The site on ThiS, a bacterial sulfur carrier protein, poses a mixed chemical problem: a binder must cover small hydrophobic side chains, satisfy exposed backbone groups and accommodate several nearby arginines. Here the binder is an antibody Fv. All structures and outcomes below are computed predictions, not measurements.

Target: MLVHLNRQPVDCPTASTLQELLNSLGLSDRKGIAVARNDLVVPRPRWPQTPLQENDSITLIQATQGG

Starting design: VH: EVQLVESGGGLVQPGGSLRLSCAASGFTFSRSTMNWVRQAPGKGLEWVGEILKFDDRYTTHYAESVKGRFTISRDDSKNSLYLQMNSLKTEDTAVYYCARLPVVTVTGGKIHNLDSPWGQGTTVTVSS VL: DIVMTQTPLSLSVTPGQPASISCKSSQSLDAGDIFKLLNWVLQKPGQSPQRLIYEASNRDSGVPDRFSGSGSGTDFTLKISRVEAEDVGVYYCMQNGVGATFGQGTKLEIK

Here is the predicted structure of the unmutated complex.
């Protein structure tokens, strides 16, 4: 399955949820972030049950970015 | 002006069914997660469930107290949200509100907290 | 399920005096670090609920600055520095991390 992380294509053949994607990228324990799926921020407690779809737009925001 | 208007409430016997409607205007309904919240007489607010937007396949989630009995649906062409209530119980007696509960979105790489409008509510009474 | 516990459940306050409402959650509500999953909602007599505070401490548009929210983790507080007659109603804390869960509500009355 192909998704986009900050507009970069990412192949995630074994991940079916947002939690699994973030685990595979080493981001699950990263502090000071927010993650959005198709422009809606997904709170960390919902990551395990948030399904991924082909061509989903995933946005990672870090606390030191923007104002 | 943002508006949410519920309708379809009424008196129904236990075991019966009822369908509630919510008409939305003044915001982009098709891009919004929508919620039902209820309030039993003299009691606090209780979340009933949500329905996500088209891009999220209209996924629904429900409170355990209504799971299997209630179904949330929407029609984006009519800016309308629905609640189908089956196998009604006396504890389902409440005012039912249509709402957009607080959510956080991303636009232009920045985080935003959207408005959180509520309707005026519609009353459902389940009694023998 | 996240349990939200409010104290007190009822307040009777002389006009001009402060009020404080506590909300405790069964799980941490700052899991995202950038934002907090805690909101305050006010239901005035005969009205629909309306958002008062989002992300624990941010006042919604039109909310007077005598209202302030604070807290982190599992412990949150709403304060009114000087209660006015228009502040009567029921105050709910609400989490938006897993569905939504409301506290039991705190009824504020004028003494």

Numbering runs sequentially along each chain, not by an antibody convention. Binder residues are marked heavy or light, and all others belong to the target.

## Trial 1: Heavy 103

Heavy Val103Gln is predicted to be highly beneficial for binding. In CDR-H3, the valine rests against target Leu40, whereas the glutamine only grazes it. A polar amide may suit a partly exposed position, but the contacts do not explain so large a gain. The change is carried forward.

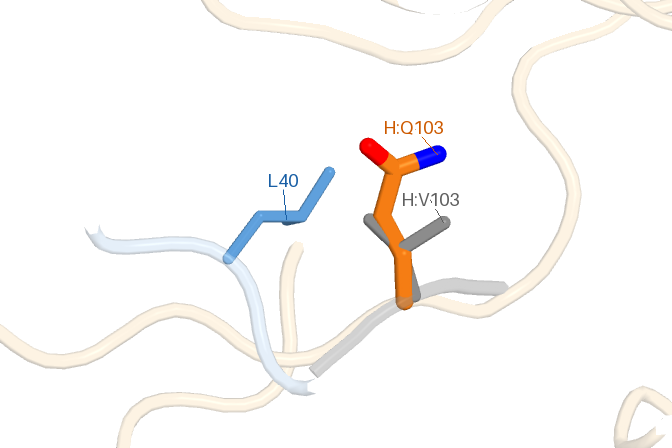
Heavy Val103Gln beside target Leu40, with the old side chain gray, the new one orange and the target blue. Dashes in these pictures mark polar contacts in a single prediction; the text follows the consensus of the predictions, so the two can differ.

## Trial 2: Heavy 52 and light 34

With heavy Leu52Asp/light Ile34Leu, predicted binding deteriorates. In CDR-L1, the leucine covers the same patch as the isoleucine (target Gly32, Ile33, Ala34, Ile61 and Ala63) and adds a backbone hydrogen bond to Ile33. In CDR-H2, the aspartate gives up a faint contact with target Arg46.

Nearby, heavy Lys53 leaves target Leu40, and heavy Asp56 loses its salt bridge to Arg37, although heavy Phe54 now meets that arginine. This rearrangement may be the cost, but neither change is isolated, and neither is kept.

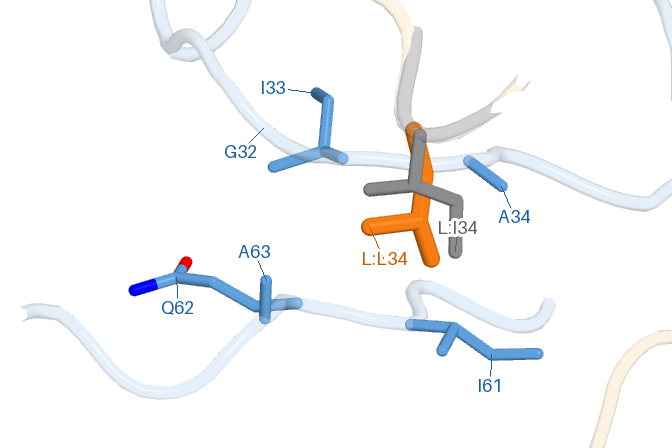
Light Ile34Leu among target Gly32, Ile33, Ala34, Ile61, Gln62 and Ala63.

## Trial 3: Heavy 103

Heavy Gln103Tyr is expected to leave the antibody far less able to bind. The glutamine skims target Leu40, but the tyrosine variant cannot be placed reliably, so its contacts are unknown. Perhaps the rigid ring is too bulky here. Glutamine stays.

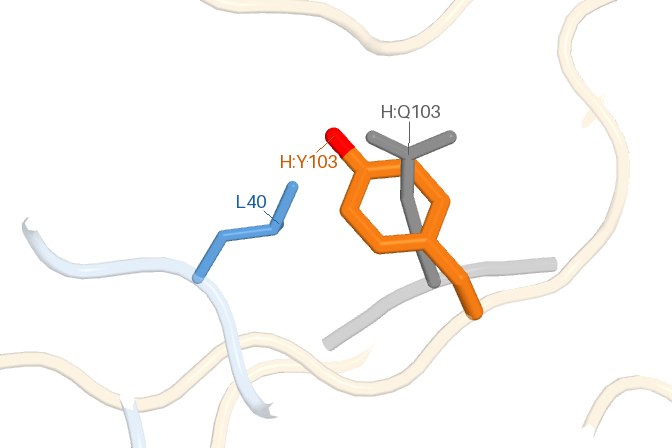
Heavy Gln103Tyr near target Leu40, with the variant laid onto the earlier design's pose.

## Trial 4: Light 33 and 37

Light Asp33Trp/Leu37Asn greatly destabilizes the modelled complex. Beforehand, light Asp33 brushes target Ile33 and Arg44, and light Leu37 lies against Pro43 and Pro45. No dependable arrangement emerges afterward. Either added bulk in CDR-L1 or the loss of nonpolar cover for the prolines could be responsible, and both changes are dropped.

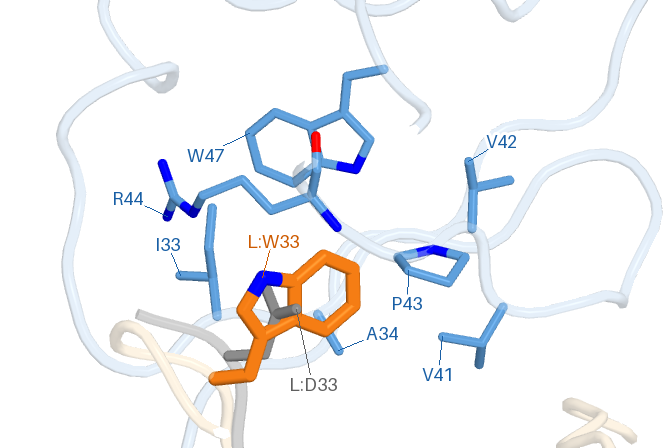
Light Asp33Trp with surrounding target residues, including Ile33, Pro43, Arg44 and Trp47.

## Trial 5: Heavy 108 and light 32

All told, heavy Gly108Asp/light Gly32Asp is predicted to bind about as well as the best design so far. Heavy 108 makes no lasting contact in either form. Light Gly32 forms backbone hydrogen bonds with target Gly32 and Ile33, while the aspartate instead meets Pro43 and bonds to the backbone of Arg44. This looks like an even trade, and the glycines remain.

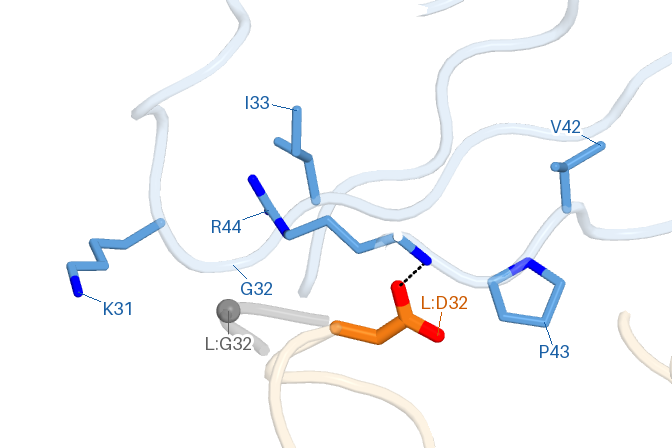
Light Gly32Asp near target Gly32, Ile33, Pro43 and Arg44.

## Trial 6: Heavy 111 and light 33

For computed binding, heavy Ile111Asp/light Asp33Pro is harmful. Heavy Ile111 covers target Ile61, a hydrophobic contact the aspartate does not maintain. The proline exchanges glancing contacts with target Ile33 and Arg44 for packing against Ile61, Gln62 and Ala63.

The binder also shifts. Heavy Thr107 gains hydrogen bonds to target Asp39, but heavy Val106 leaves Ala36, heavy Lys53 leaves Leu40 and light Ile34 leaves Gly32. The lost packing plausibly outweighs the gains, and the pair is set aside.

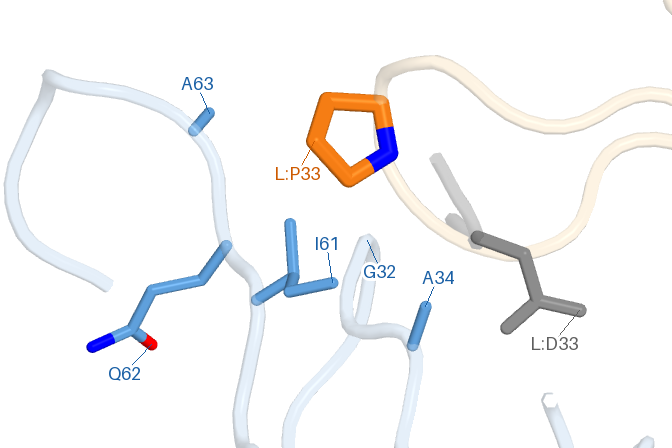
Light Asp33Pro near target Ile61, Gln62 and Ala63, with the old binder laid onto the new pose.

## Trial 7: Light 35

With light Phe35Leu, predicted binding persists essentially unchanged. The ring contacts target Ala34 and Val41, while the smaller leucine scarcely reaches Val41. That suggests the aromatic packing contributes little on balance. The change is not adopted.

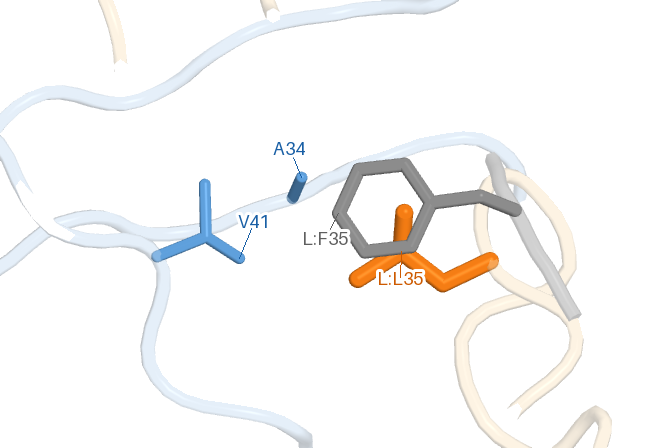
Light Phe35Leu beside target Ala34 and Val41.

## Trial 8: Heavy 33 and 53

Heavy Thr33Tyr/Lys53Asn is expected to leave the antibody better able to bind. In CDR-H1, threonine hardly reaches target Leu40, but tyrosine lies against both Leu40 and Arg46. The asparagine gives up the lysine's hydrogen bond to the backbone of target Asn38 and most of its Leu40 contact. Meanwhile, heavy Asp55 settles against target Arg37 and hydrogen-bonds to Asn38 and, through a backbone group, Gln53.

A broad ring suits both a leucine and the flat end of an arginine, though the new CDR-H2 contacts may matter as much. Both changes are carried forward.

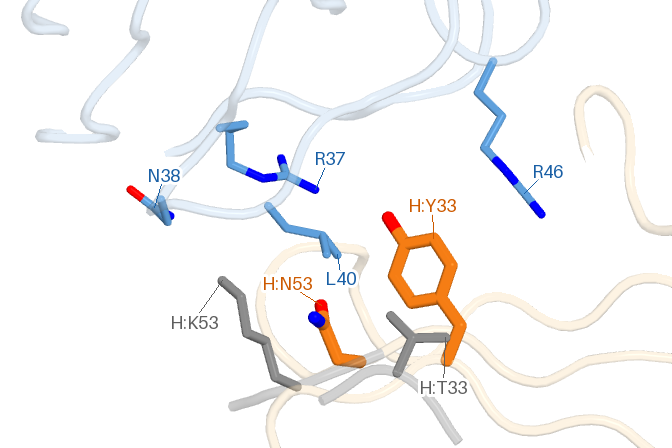
Heavy Thr33Tyr/Lys53Asn with target Arg37, Asn38, Leu40 and Arg46.

## Trial 9: Heavy 52 and light 99

Heavy Leu52Val/light Gly99Asp destabilizes the predicted complex. Valine preserves the leucine's marginal contact with target Arg46, while the aspartate in CDR-L3 loses the glycine's. Heavy Asp55 stops packing against target Arg37 and Asn38, although heavy Asp56 picks up Pro51. The penalty may therefore be indirect, arising through CDR-H2. Neither change is retained.

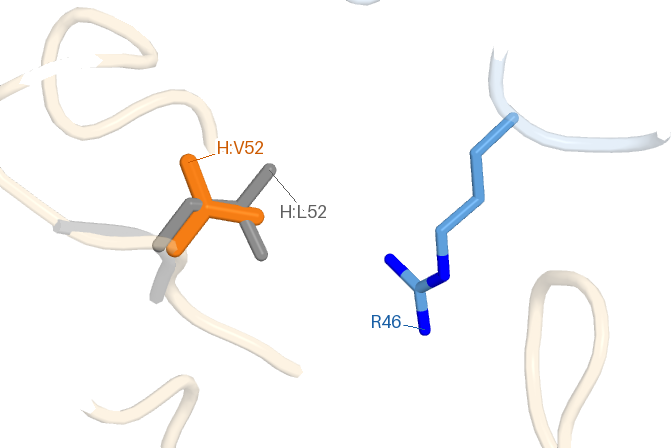
Heavy Leu52Val beside target Arg46.

## Trial 10: Heavy 54

Overall, heavy Phe54His is predicted to bind much like the best design so far. Either ring only grazes target Gln53, as befits a peripheral position. Heavy Thr107 loses contact with target Asp39 at no evident cost. Phenylalanine stays.

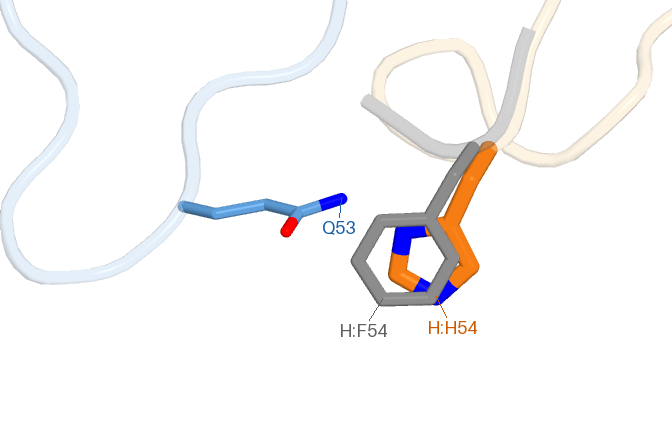
Heavy Phe54His beside target Gln53.

## Trial 11: Light 98

For modelled binding, light Val98Ile is largely inconsequential. The valine in CDR-L3 already sits against target Pro45, and isoleucine keeps that contact while extending to Arg46. The smaller branched side chain seems sufficient, and it remains.

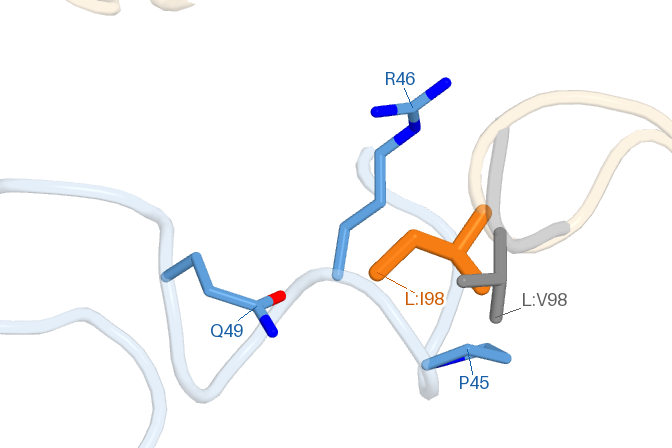
Light Val98Ile with target Pro45, Arg46 and Gln49.

## Trial 12: Heavy 33

With heavy Tyr33Trp, binding is expected to hold about steady. Tryptophan retains the contacts with target Leu40 and Arg46 and adds Pro43. Either aromatic appears to cover the useful surface, with no clear reward for extra reach. Tyrosine is kept.

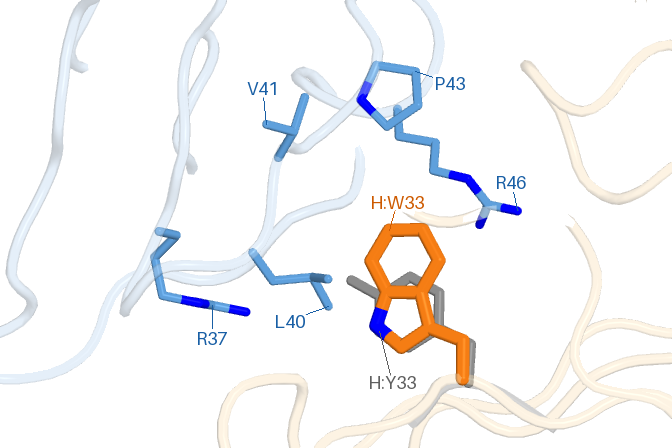
Heavy Tyr33Trp near target Leu40, Pro43 and Arg46.

## Trial 13: Heavy 33 and 50

Heavy Tyr33Asn/Glu50Trp is predicted to leave the antibody much less able to bind. Both original residues engage target Arg46: the glutamate through a salt bridge, the tyrosine through packing that also covers Leu40. The variant has no trustworthy placement. Removing both the ring and the countercharge, while adding bulk at heavy 50, could explain this, but the effects cannot be separated. Both changes are discarded.

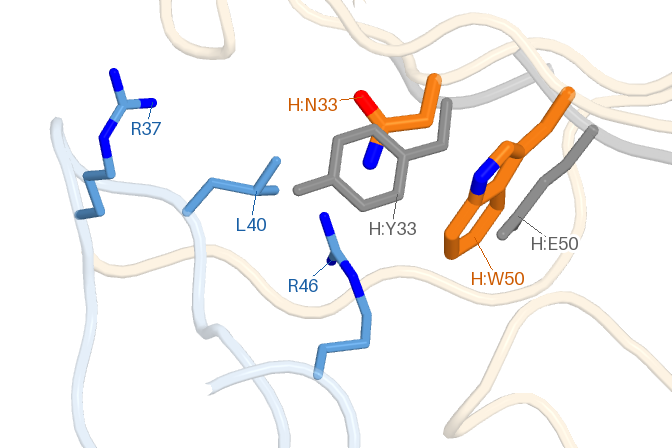
Heavy Tyr33Asn/Glu50Trp with target Arg37, Leu40 and Arg46.

## Trial 14: Heavy 53 and 56

Heavy Asn53Thr/Asp56Gly strongly destabilizes the computed complex. The asparagine's slight contact with target Leu40 and the aspartate's salt bridge to Arg37 disappear, and neither replacement engages the target steadily. Heavy Asp55 also loses its backbone hydrogen bond to target Arg37 and its packing against Arg37 and Asn38. Lost charge pairing and a more flexible loop are plausible causes, though the threonine may contribute. The pair is not kept.

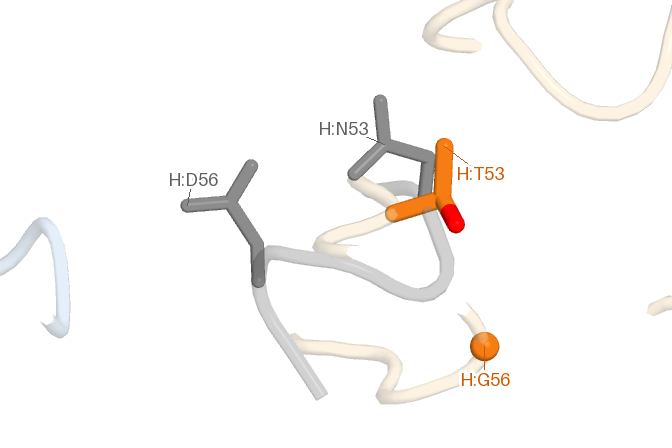
Heavy Asn53Thr/Asp56Gly, with the old binder laid onto the new pose and no target residue close enough to draw.

## Trial 15: Heavy 104 and light 35

All told, heavy Val104Tyr/light Phe35Ile is predicted to bind more strongly. Like the valine, the tyrosine rests against target Val41 and pairs with its backbone. The isoleucine keeps the phenylalanine's contact with Val41 but releases Ala34. Elsewhere, heavy Arg31 loses a salt bridge to target Asp39, and heavy Asp55 and heavy Thr105 stop packing against Asn38 and Leu40, respectively.

These contacts do not explain the gain. Possibly the two positions fit better around target Val41 when the heavy chain supplies the ring. Both changes are kept.

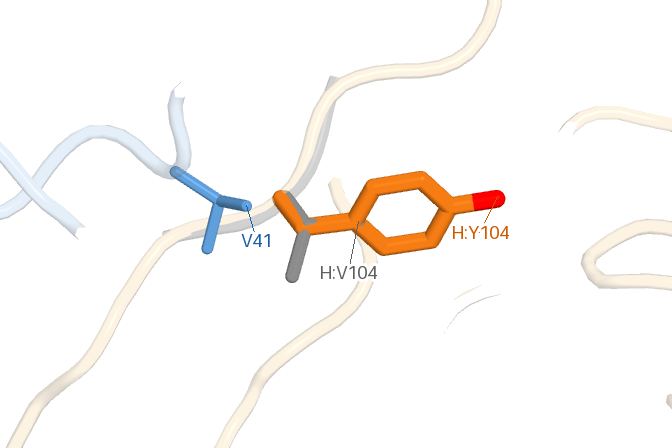
Heavy Val104Tyr beside target Val41.

## What the target wants

The overall best design carries heavy Thr33Tyr/Lys53Asn/Val103Gln/Val104Tyr and light Phe35Ile. It is predicted to bind far better than the start, with a confidently modelled interface.

Final design: VH: EVQLVESGGGLVQPGGSLRLSCAASGFTFSRSYMNWVRQAPGKGLEWVGEILNFDDRYTTHYAESVKGRFTISRDDSKNSLYLQMNSLKTEDTAVYYCARLPQYTVTGGKIHNLDSPWGQGTTVTVSS VL: DIVMTQTPLSLSVTPGQPASISCKSSQSLDAGDIIKLLNWVLQKPGQSPQRLIYEASNRDSGVPDRFSGSGSGTDFTLKISRVEAEDVGVYYCMQNGVGATFGQGTKLEIK

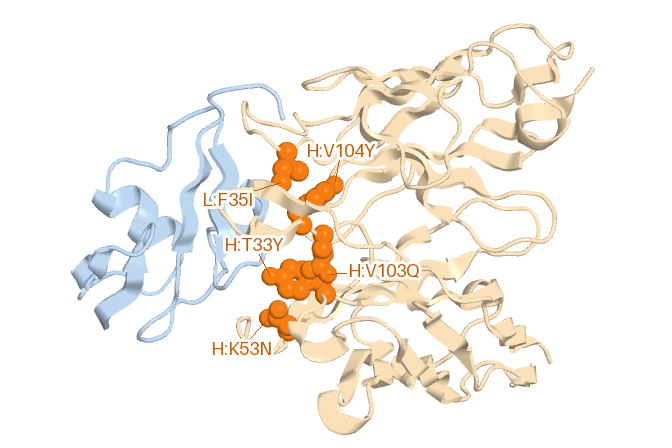
The final complex, with the target pale blue, the binder pale orange and side chains that differ from the start as orange spheres.

The predictions favor aliphatic side chains over the target's nonpolar surface: heavy Val106, heavy Ile111 and light Ile34 around Ile61, and light Leu37 and light Val98 at Pro45. Backbone pairing accompanies this packing, from heavy 104 and 106 to target Val41 and Asp39, and from light 32 and 34 to target Gly32 and Ile33. Acidic partners meet the arginines, with heavy Glu50 at target Arg46, heavy Asp55 and Asp56 at target Arg37, and light Asp33 at target Arg44.

The clearest single preference is glutamine at heavy 103, over both valine and tyrosine. The predictions also favor two combinations: an aromatic at heavy 33 with heavy Asn53, and heavy Tyr104 with light Ile35. They disfavor variants that remove acids facing the arginines or put polar groups in place of hydrophobic contacts, although that evidence comes from paired changes. Merely enlarging a side chain that already reaches its partner, as with light Val98 or heavy Tyr33, brings no clear predicted gain.